Student: The target is a tetratricopeptide repeat protein from Providencia, possibly a single domain of it: MAQFYLAEMYFEGKGVSKNYSRAIEWYIKSANQGYADAQLELGYLYYYGDVIKQDKDKASELFKKACLNGIEDYDELCAEWR

The starting binder is an antibody Fv: VH: QVQLQESGAEVMKPGASVKISCKATGYNITSSPIEWVKQRPGHGLEWIGEIIPANGDTYYNEKFKGKATFTADTSSNTAYMQLSSLTSEDSAVYYCARKLRGVLYWGQGTTLTVSS VL: DIELTQSPATLSVTPGDSVSLSCRASQSIVYKLHWYQQKSHESPRLLIKYASFLASGIPSRFSGSGSGTDFTLSINSVETEDFGMYFCQQSDLFTTTFGGGTKLEIK

Structure prediction before any mutation:
């Protein structure tokens, strides 16, 4: 949770200078601890490829992890694993 | 069944204060921010601000500082917005919404009519 | 502050037409743009989250596209229940911004 909040701050430049690389480092740390919101956000980052190289297989893997860790309000995304 | 239920419609006189409630069911309000939004005909959706019920932190649109005050009662799973010194410009529909990962999930709205 | 500009303000169509609604952000919001429908006397209803991901229960005739600053909501073959207001929205950690809306009305 704290790592996810820190990632969001770097991603948006709130209280710190905007820094996508640092944001991604903190998202990864949070996702590796099983935090579903971080797994989802990393999934979007890999899905769109705006600030990291697009990798839709990685995105799908991260979306699956988020679903298995109980992400809310993504029933359409999570249908095949629930 | 995540749901936000707002208090009923209000008719108020200028100069009064009103407190609108937003009761959450199906989840704990400490898990995400509650947003407050004003809608008048012809003015679209105006963000009033948000409260983080977990710690009570509030963030207000500058336009509404001094007009709106947010509180939350975690034991009743309910957020509140108080509007002070009402004028006819405060007549609007007021929404609360859960902000979950940046996405809004809306209550049904509370209509406020301020008339002399 | 991020501004969201929707165009057109009003779009008059006949049921069966296909339409596109535009939302432009004043600076990049990457993919973090969400779309809502609001019918008369109702609260906003989530249509699309994160630019292109359809919300639960939303018909497949709705779709979203775009990233960065330019976003589009598309409705393939408008149905009579689709008439109403459409808003785009973004949030950061502490603030939320709405577009001015597009009214979809029957011609």

How does it sit?

Tutor: Every structure and outcome here is a model's prediction, not an experimental finding. Binder residues carry HC or LC for heavy or light chain, numbered sequentially along each, and unprefixed residues are the target's.

The light chain makes most of the contact. LC Y31, LC Y50 and LC F53 lie against a helical face containing Y44 and Y48. LC K32 pairs with the acids E8 and E41, while CDR-L3 reaches E8, M9, E12 and K14. CDR-H3 meets D37, L40 and the loop from I71 to D73. This is our first template, meaning the best design so far.

Student: Would LC F94Y strengthen the grip on the target?

Tutor: No, predicted binding stays roughly where it was. Either ring at this CDR-L3 position rests against target K14, and the added hydroxyl finds no partner. HC Y105 gains a hydrogen bond to D73, but the template stays.

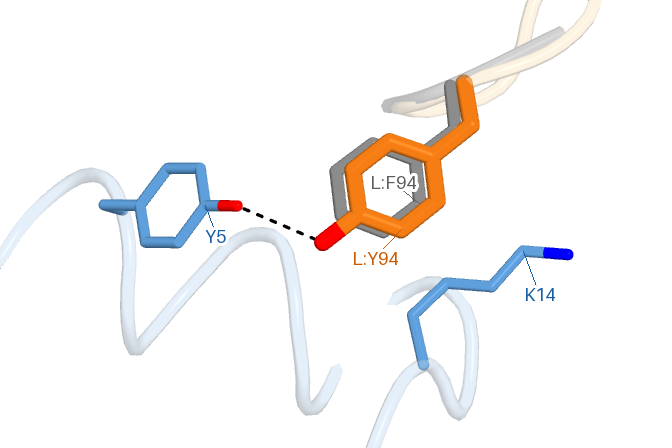
LC F94Y near target Y5 and K14, with the old side chain gray, the new one orange and target residues blue. Only one of the repeated predictions is pictured each time, with dashes for its possible hydrogen bonds; some don't hold up in repeat predictions, and the text doesn't count them.

Student: With LC Y31M, is binding tightened or loosened?

Tutor: Seemingly neither, in the prediction. Methionine in CDR-L1 keeps the tyrosine's contacts with target Y44, L45 and Y48 but loses its hydrogen bond to E41. LC Y50 picks up a bond to that acid, which may compensate. The template is unchanged.

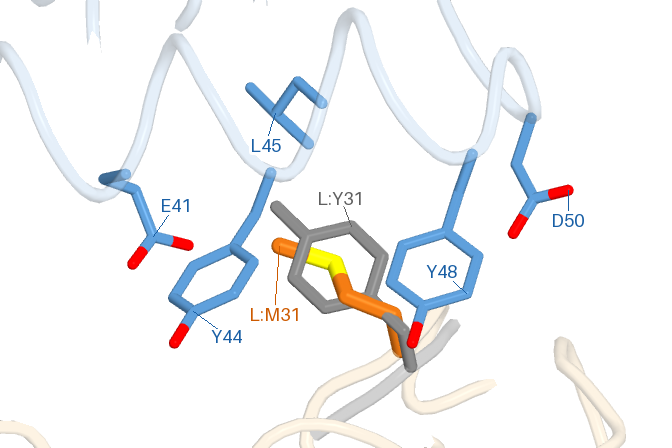
LC Y31M among target E41, Y44, L45 and Y48.

Student: Does LC K32R retain less affinity than the template?

Tutor: No, it is predicted to hold more. The lysine in CDR-L1 forms salt bridges with target E8 and E41 and touches F11. Arginine keeps all that, adding a salt bridge to E12 and a hydrogen bond to Y27. Its broad guanidinium group probably spans this acidic cluster better. This design becomes the template.

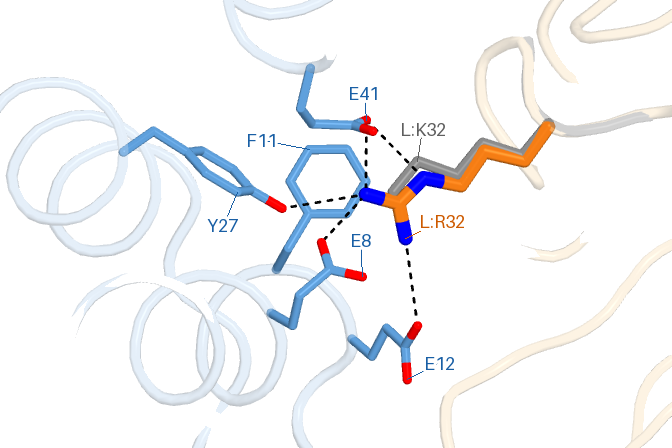
LC K32R with target E8, F11, E12, Y27 and E41.

Student: Is HC R101N + LC D92E likely to harm binding?

Tutor: No, the prediction is that it helps. In CDR-H3, asparagine trades the arginine's salt bridge with target D37 for a hydrogen bond, keeps L40 and lets go of I71 and E72. In CDR-L3, the longer glutamate keeps the salt bridge to K14 and now touches E12, despite their like charges. These contacts don't clearly explain the gain, and neither mutation can take the credit alone. Both enter the template.

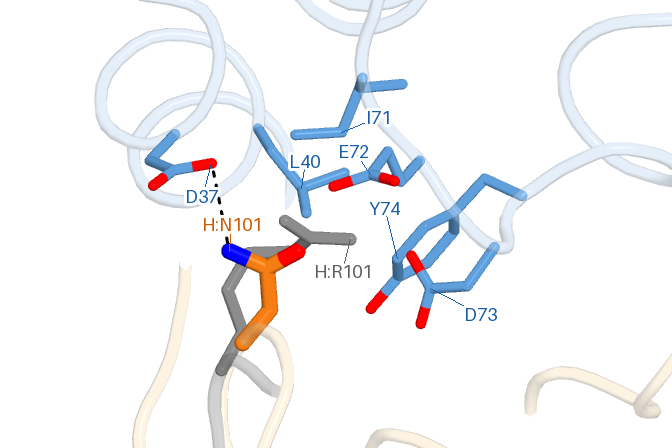
HC R101N near target D37, L40, I71 and E72.

Student: With LC F53I, does the binder become less sticky?

Tutor: Yes, less sticky, as modelled. The phenylalanine in CDR-L2 nestles among target Y44, Y47, Y48 and F63. Isoleucine reaches only Y44, and neighbouring LC S52 loses its backbone hydrogen bond to Y48. This aromatic patch seems to need a broad ring, so we keep the phenylalanine.

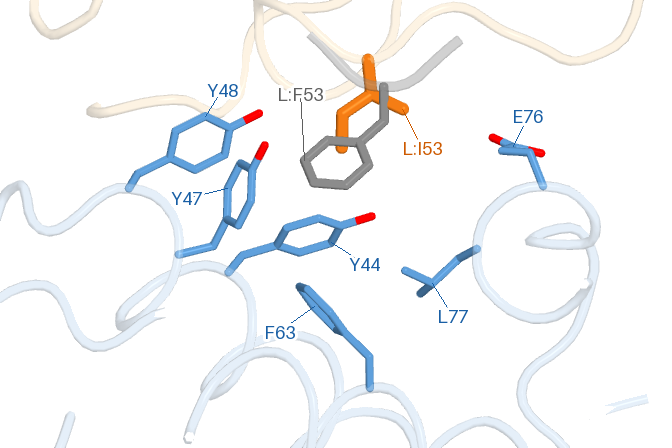
LC F53I beside target Y44, Y47, Y48 and F63.

Student: Would LC Y50E + LC L93K strengthen the grip?

Tutor: No, it greatly weakens the predicted grip. In the template, LC Y50 hydrogen-bonds to target E41, and glutamate puts a like charge there instead. LC L93 lies against Y5, E8, M9 and E12, whereas lysine leaves them for K18, and the whole binder shifts. Charge repulsion and lost packing are both plausible causes. Neither mutation is kept.

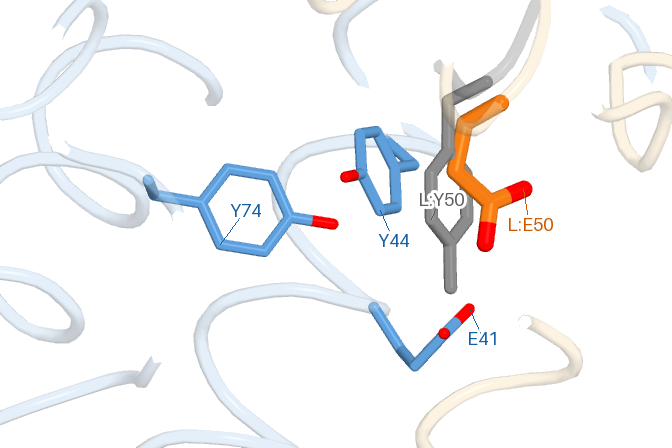
LC Y50E near target E41, Y44 and Y74.

Student: With LC Y31L, is binding tightened or loosened?

Tutor: Loosened a great deal, by the look of the prediction. Leucine loses the hydrogen bond to target E41 and the contacts with Y44 and L45, touching Y48 and D50 instead. CDR-H3 contacts also rearrange. Methionine was tolerated, so perhaps a flexible chain can follow the tyrosine's path where a shorter, branched one cannot. The tyrosine stays.

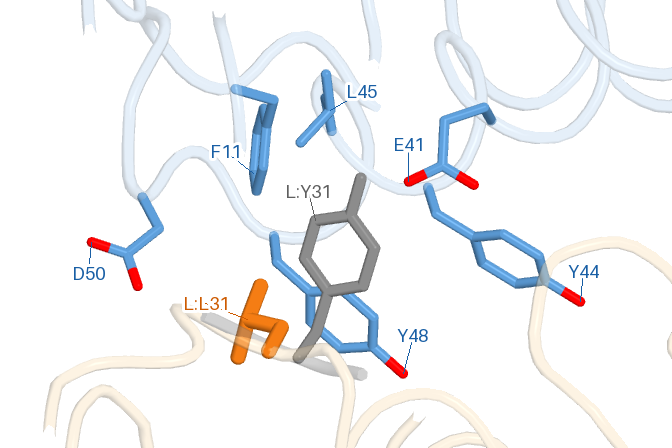
LC Y31L with target E41, Y44, L45, Y48 and D50.

Student: Does HC Y105F + LC L93Y retain less affinity than the template?

Tutor: Yes, far less is predicted. Without its hydroxyl, the CDR-H3 ring no longer holds steady contact with target D73. Tyrosine at LC 93 abandons the leucine's site for K18, and the binder shifts again. That echoes the design containing LC L93K and casts suspicion on this position, though neither design isolates it. The template stands.

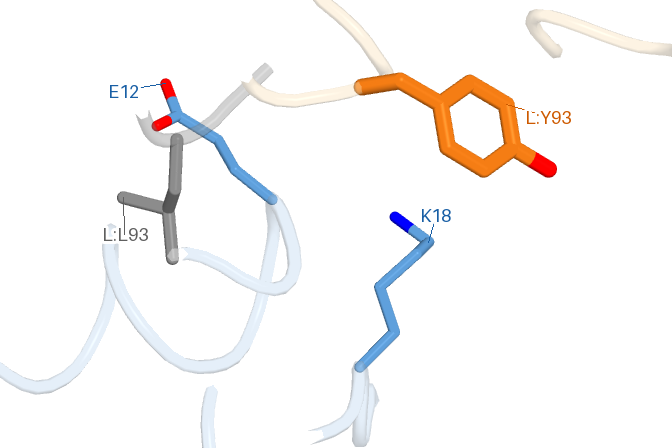
LC L93Y with target E12 and K18, the old binder laid onto the new pose.

Student: Is HC N101H + LC R32K likely to be harmful?

Tutor: Yes, the model suggests so. Histidine keeps the asparagine's contacts with target D37 and L40 and adds I71 and Y74. Going back to lysine gives up E12 and Y27, and LC Y50 loses its bond to E41. Since arginine beat lysine on its own earlier, the reversal is the likelier cause. We keep the template.

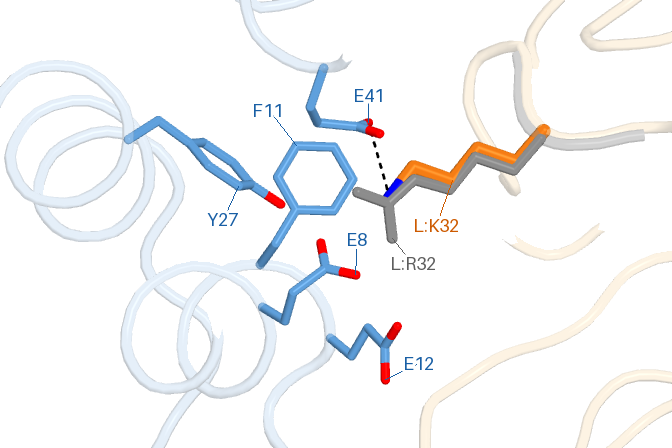
LC R32K with target E8, F11, E12, Y27 and E41.

Student: With LC Y50N, does the binder become less sticky?

Tutor: No, it is predicted to be about equally sticky. Asparagine in CDR-L2 loses the hydrogen bond to target E41 but makes one to Y44, still leaning against that ring and keeping the backbone bond to Y48. An aromatic side chain seems dispensable here. The template remains.

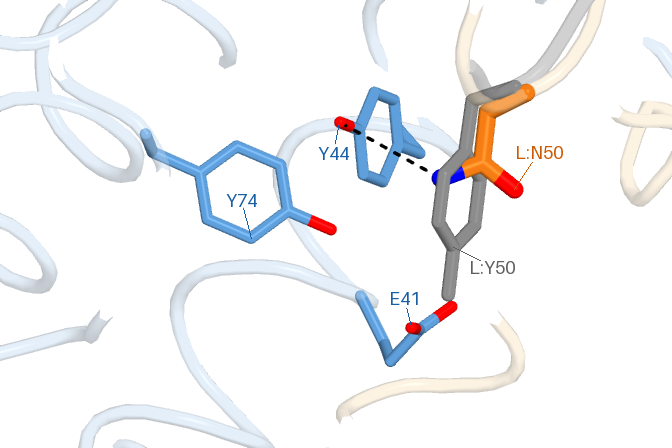
LC Y50N near target E41, Y44 and Y74.

Student: Would LC S28E strengthen the grip?

Tutor: No, computed binding hardly moves. This CDR-L1 serine only grazes target K18. Glutamate brushes K18 and Y20 without forming a salt bridge, so an opposite charge at the rim apparently adds little. It is not carried forward.

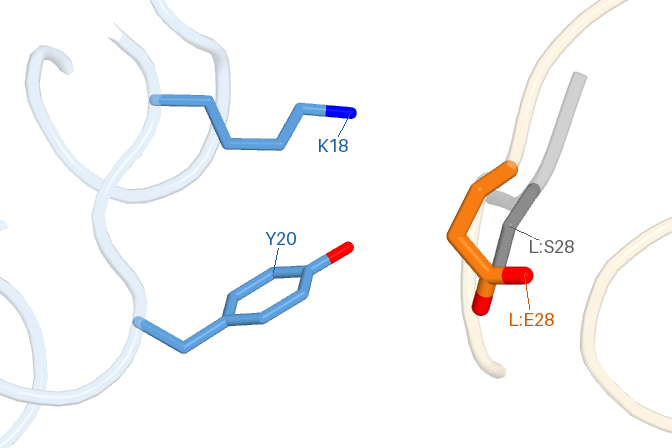
LC S28E near target K18 and Y20.

Student: With LC L93F, is binding tightened or loosened?

Tutor: Loosened, according to the prediction. Phenylalanine keeps target E8, M9 and E12, including the backbone hydrogen bond to E12, but exchanges Y5 for K14. The contact change is modest, though it suggests the larger, flat ring fits less snugly. The leucine stays.

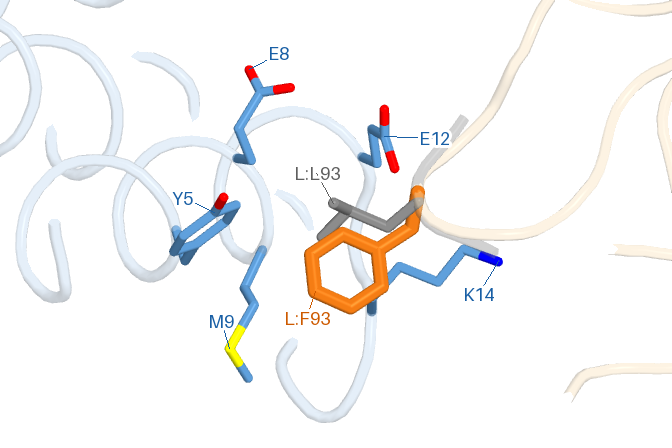
LC L93F among target Y5, E8, M9, E12 and K14.

Student: Does HC L100I + LC E92H retain less affinity than the template?

Tutor: Yes, it is expected to retain much less. Isoleucine in CDR-H3 keeps target E72 but swaps D73 for Y74. Histidine replaces the like-charge encounter with E12 by a hydrogen bond, yet loses K14 and its salt bridge. That bridge may matter more than the repulsion, but the mutations' effects can't be separated. Neither is kept.

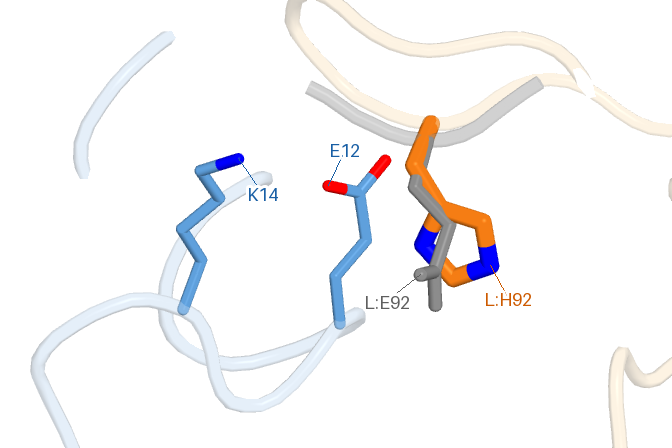
LC E92H with target E12 and K14.

Student: Is LC Y50K likely to be harmful?

Tutor: No, it is predicted to be beneficial. Lysine turns the tyrosine's hydrogen bond with target E41 into a salt bridge, while preserving the Y44 contact and the backbone bond to Y48. Next door, framework residue LC K49 gains a salt bridge to E76. Charge is a consistent explanation: neutral asparagine changed little, and the design with glutamate fared far worse. This becomes the template.

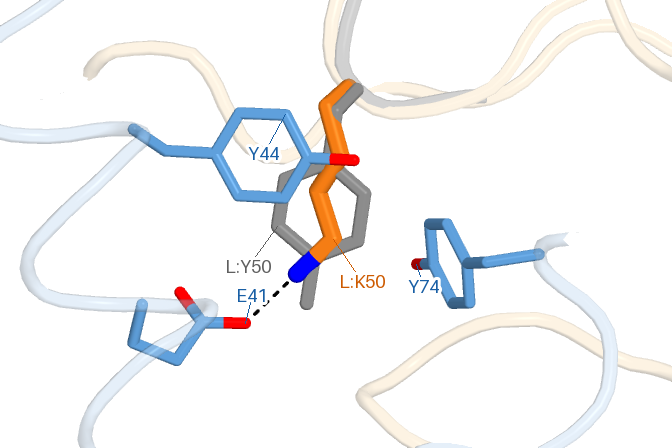
LC Y50K near target E41, Y44 and Y74.

Student: With LC L93G, does the binder become less sticky?

Tutor: Yes, much less sticky in the model. Glycine has no side chain to lay against target Y5, E8 and M9, and only skims E12. LC E92 gains a salt bridge to K18, but LC V30 loses Y20 and D50, and LC K49 loses E76. The leucine appears to anchor CDR-L3, and it stays.

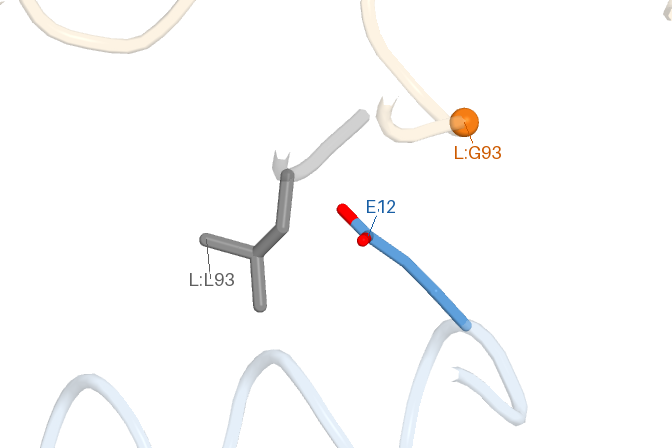
LC L93G by target E12, the old binder laid onto the new pose.

Student: Would LC F94Y strengthen the grip on the present template?

Tutor: No, predicted binding is again about the same. In this template the phenylalanine has no lasting contact with the target, and neither does the tyrosine, so the hydroxyl presumably has nothing to offer. The template is unchanged.

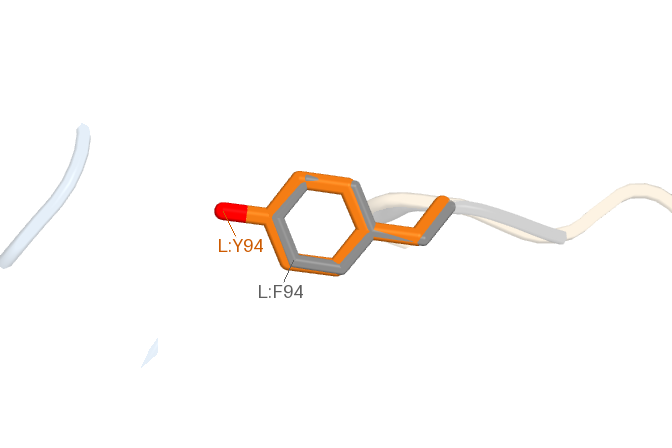
LC F94Y, with no target residue close enough to be drawn.

Student: With LC Y31S + LC F53V, is binding tightened or loosened?

Tutor: Greatly loosened, by the look of the prediction. The model cannot place this design with confidence, so its contacts can't be described. In the template these rings together cover target Y44, L45, Y47, Y48 and F63, and shrinking both probably removes too much of that packing. Both rings stay.

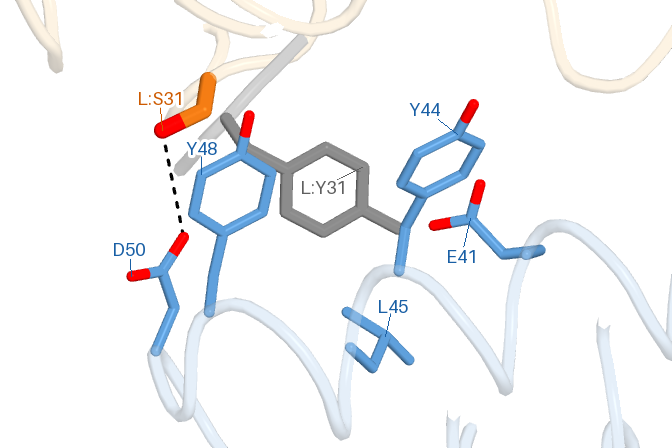
LC Y31S with target E41, Y44, L45 and Y48.

Student: Does LC Y31F + LC L54Y retain less affinity than the template?

Tutor: Yes, less is predicted. Phenylalanine still lies against target Y44, L45 and Y48 but cannot make the tyrosine's hydrogen bonds to the side chain and backbone of E41. At LC 54 in CDR-L2, either residue merely brushes E76. Elsewhere, the HC N101 bond to D37 and some contacts with D73 disappear. The missing hydroxyl may contribute, but methionine managed without one in an earlier template, so the cause is uncertain. Neither mutation is kept.

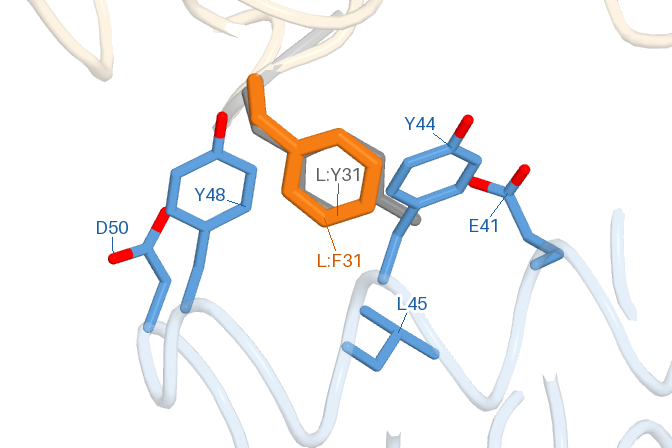
LC Y31F among target E41, Y44, L45 and Y48.

Student: Which design is best overall?

Tutor: The one carrying HC R101N + LC K32R + LC Y50K + LC D92E. It is predicted to bind far better than the start, with a confidently modelled interface. Its sequence is: VH: QVQLQESGAEVMKPGASVKISCKATGYNITSSPIEWVKQRPGHGLEWIGEIIPANGDTYYNEKFKGKATFTADTSSNTAYMQLSSLTSEDSAVYYCARKLNGVLYWGQGTTLTVSS VL: DIELTQSPATLSVTPGDSVSLSCRASQSIVYRLHWYQQKSHESPRLLIKKASFLASGIPSRFSGSGSGTDFTLSINSVETEDFGMYFCQQSELFTTTFGGGTKLEIK

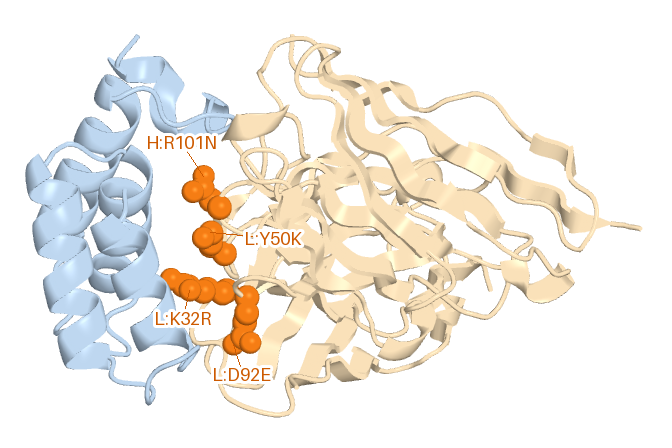
The whole final complex, with the target pale blue, the binder pale orange and the side chains that differ from the start as orange spheres.

Student: So what does this target want from a binder?

Tutor: The predictions favor positive charge facing its glutamates: arginine at LC 32 for E8, E12 and E41, and lysine at LC 50 for E41. They favor broad packing across the Y44 and Y48 face, from phenylalanine at LC 53 and tyrosine at LC 31, where methionine is also tolerated. At LC 93 they favor leucine against Y5, E8, M9 and E12, with both glycine and phenylalanine doing worse.

The evidence is less direct for glutamate at LC 92 facing K14 and asparagine at HC 101 facing D37, which arrive together. CDR-H3 also holds E72 and D73 through HC R98, HC L100 and HC Y105.

The predictions argue against shorter, branched side chains at LC 31 or LC 53, against replacing LC L93, and more tentatively against an acid at LC 50 or giving up the one at LC 92. The mutations tried at the rim, LC S28E and LC F94Y, make little difference.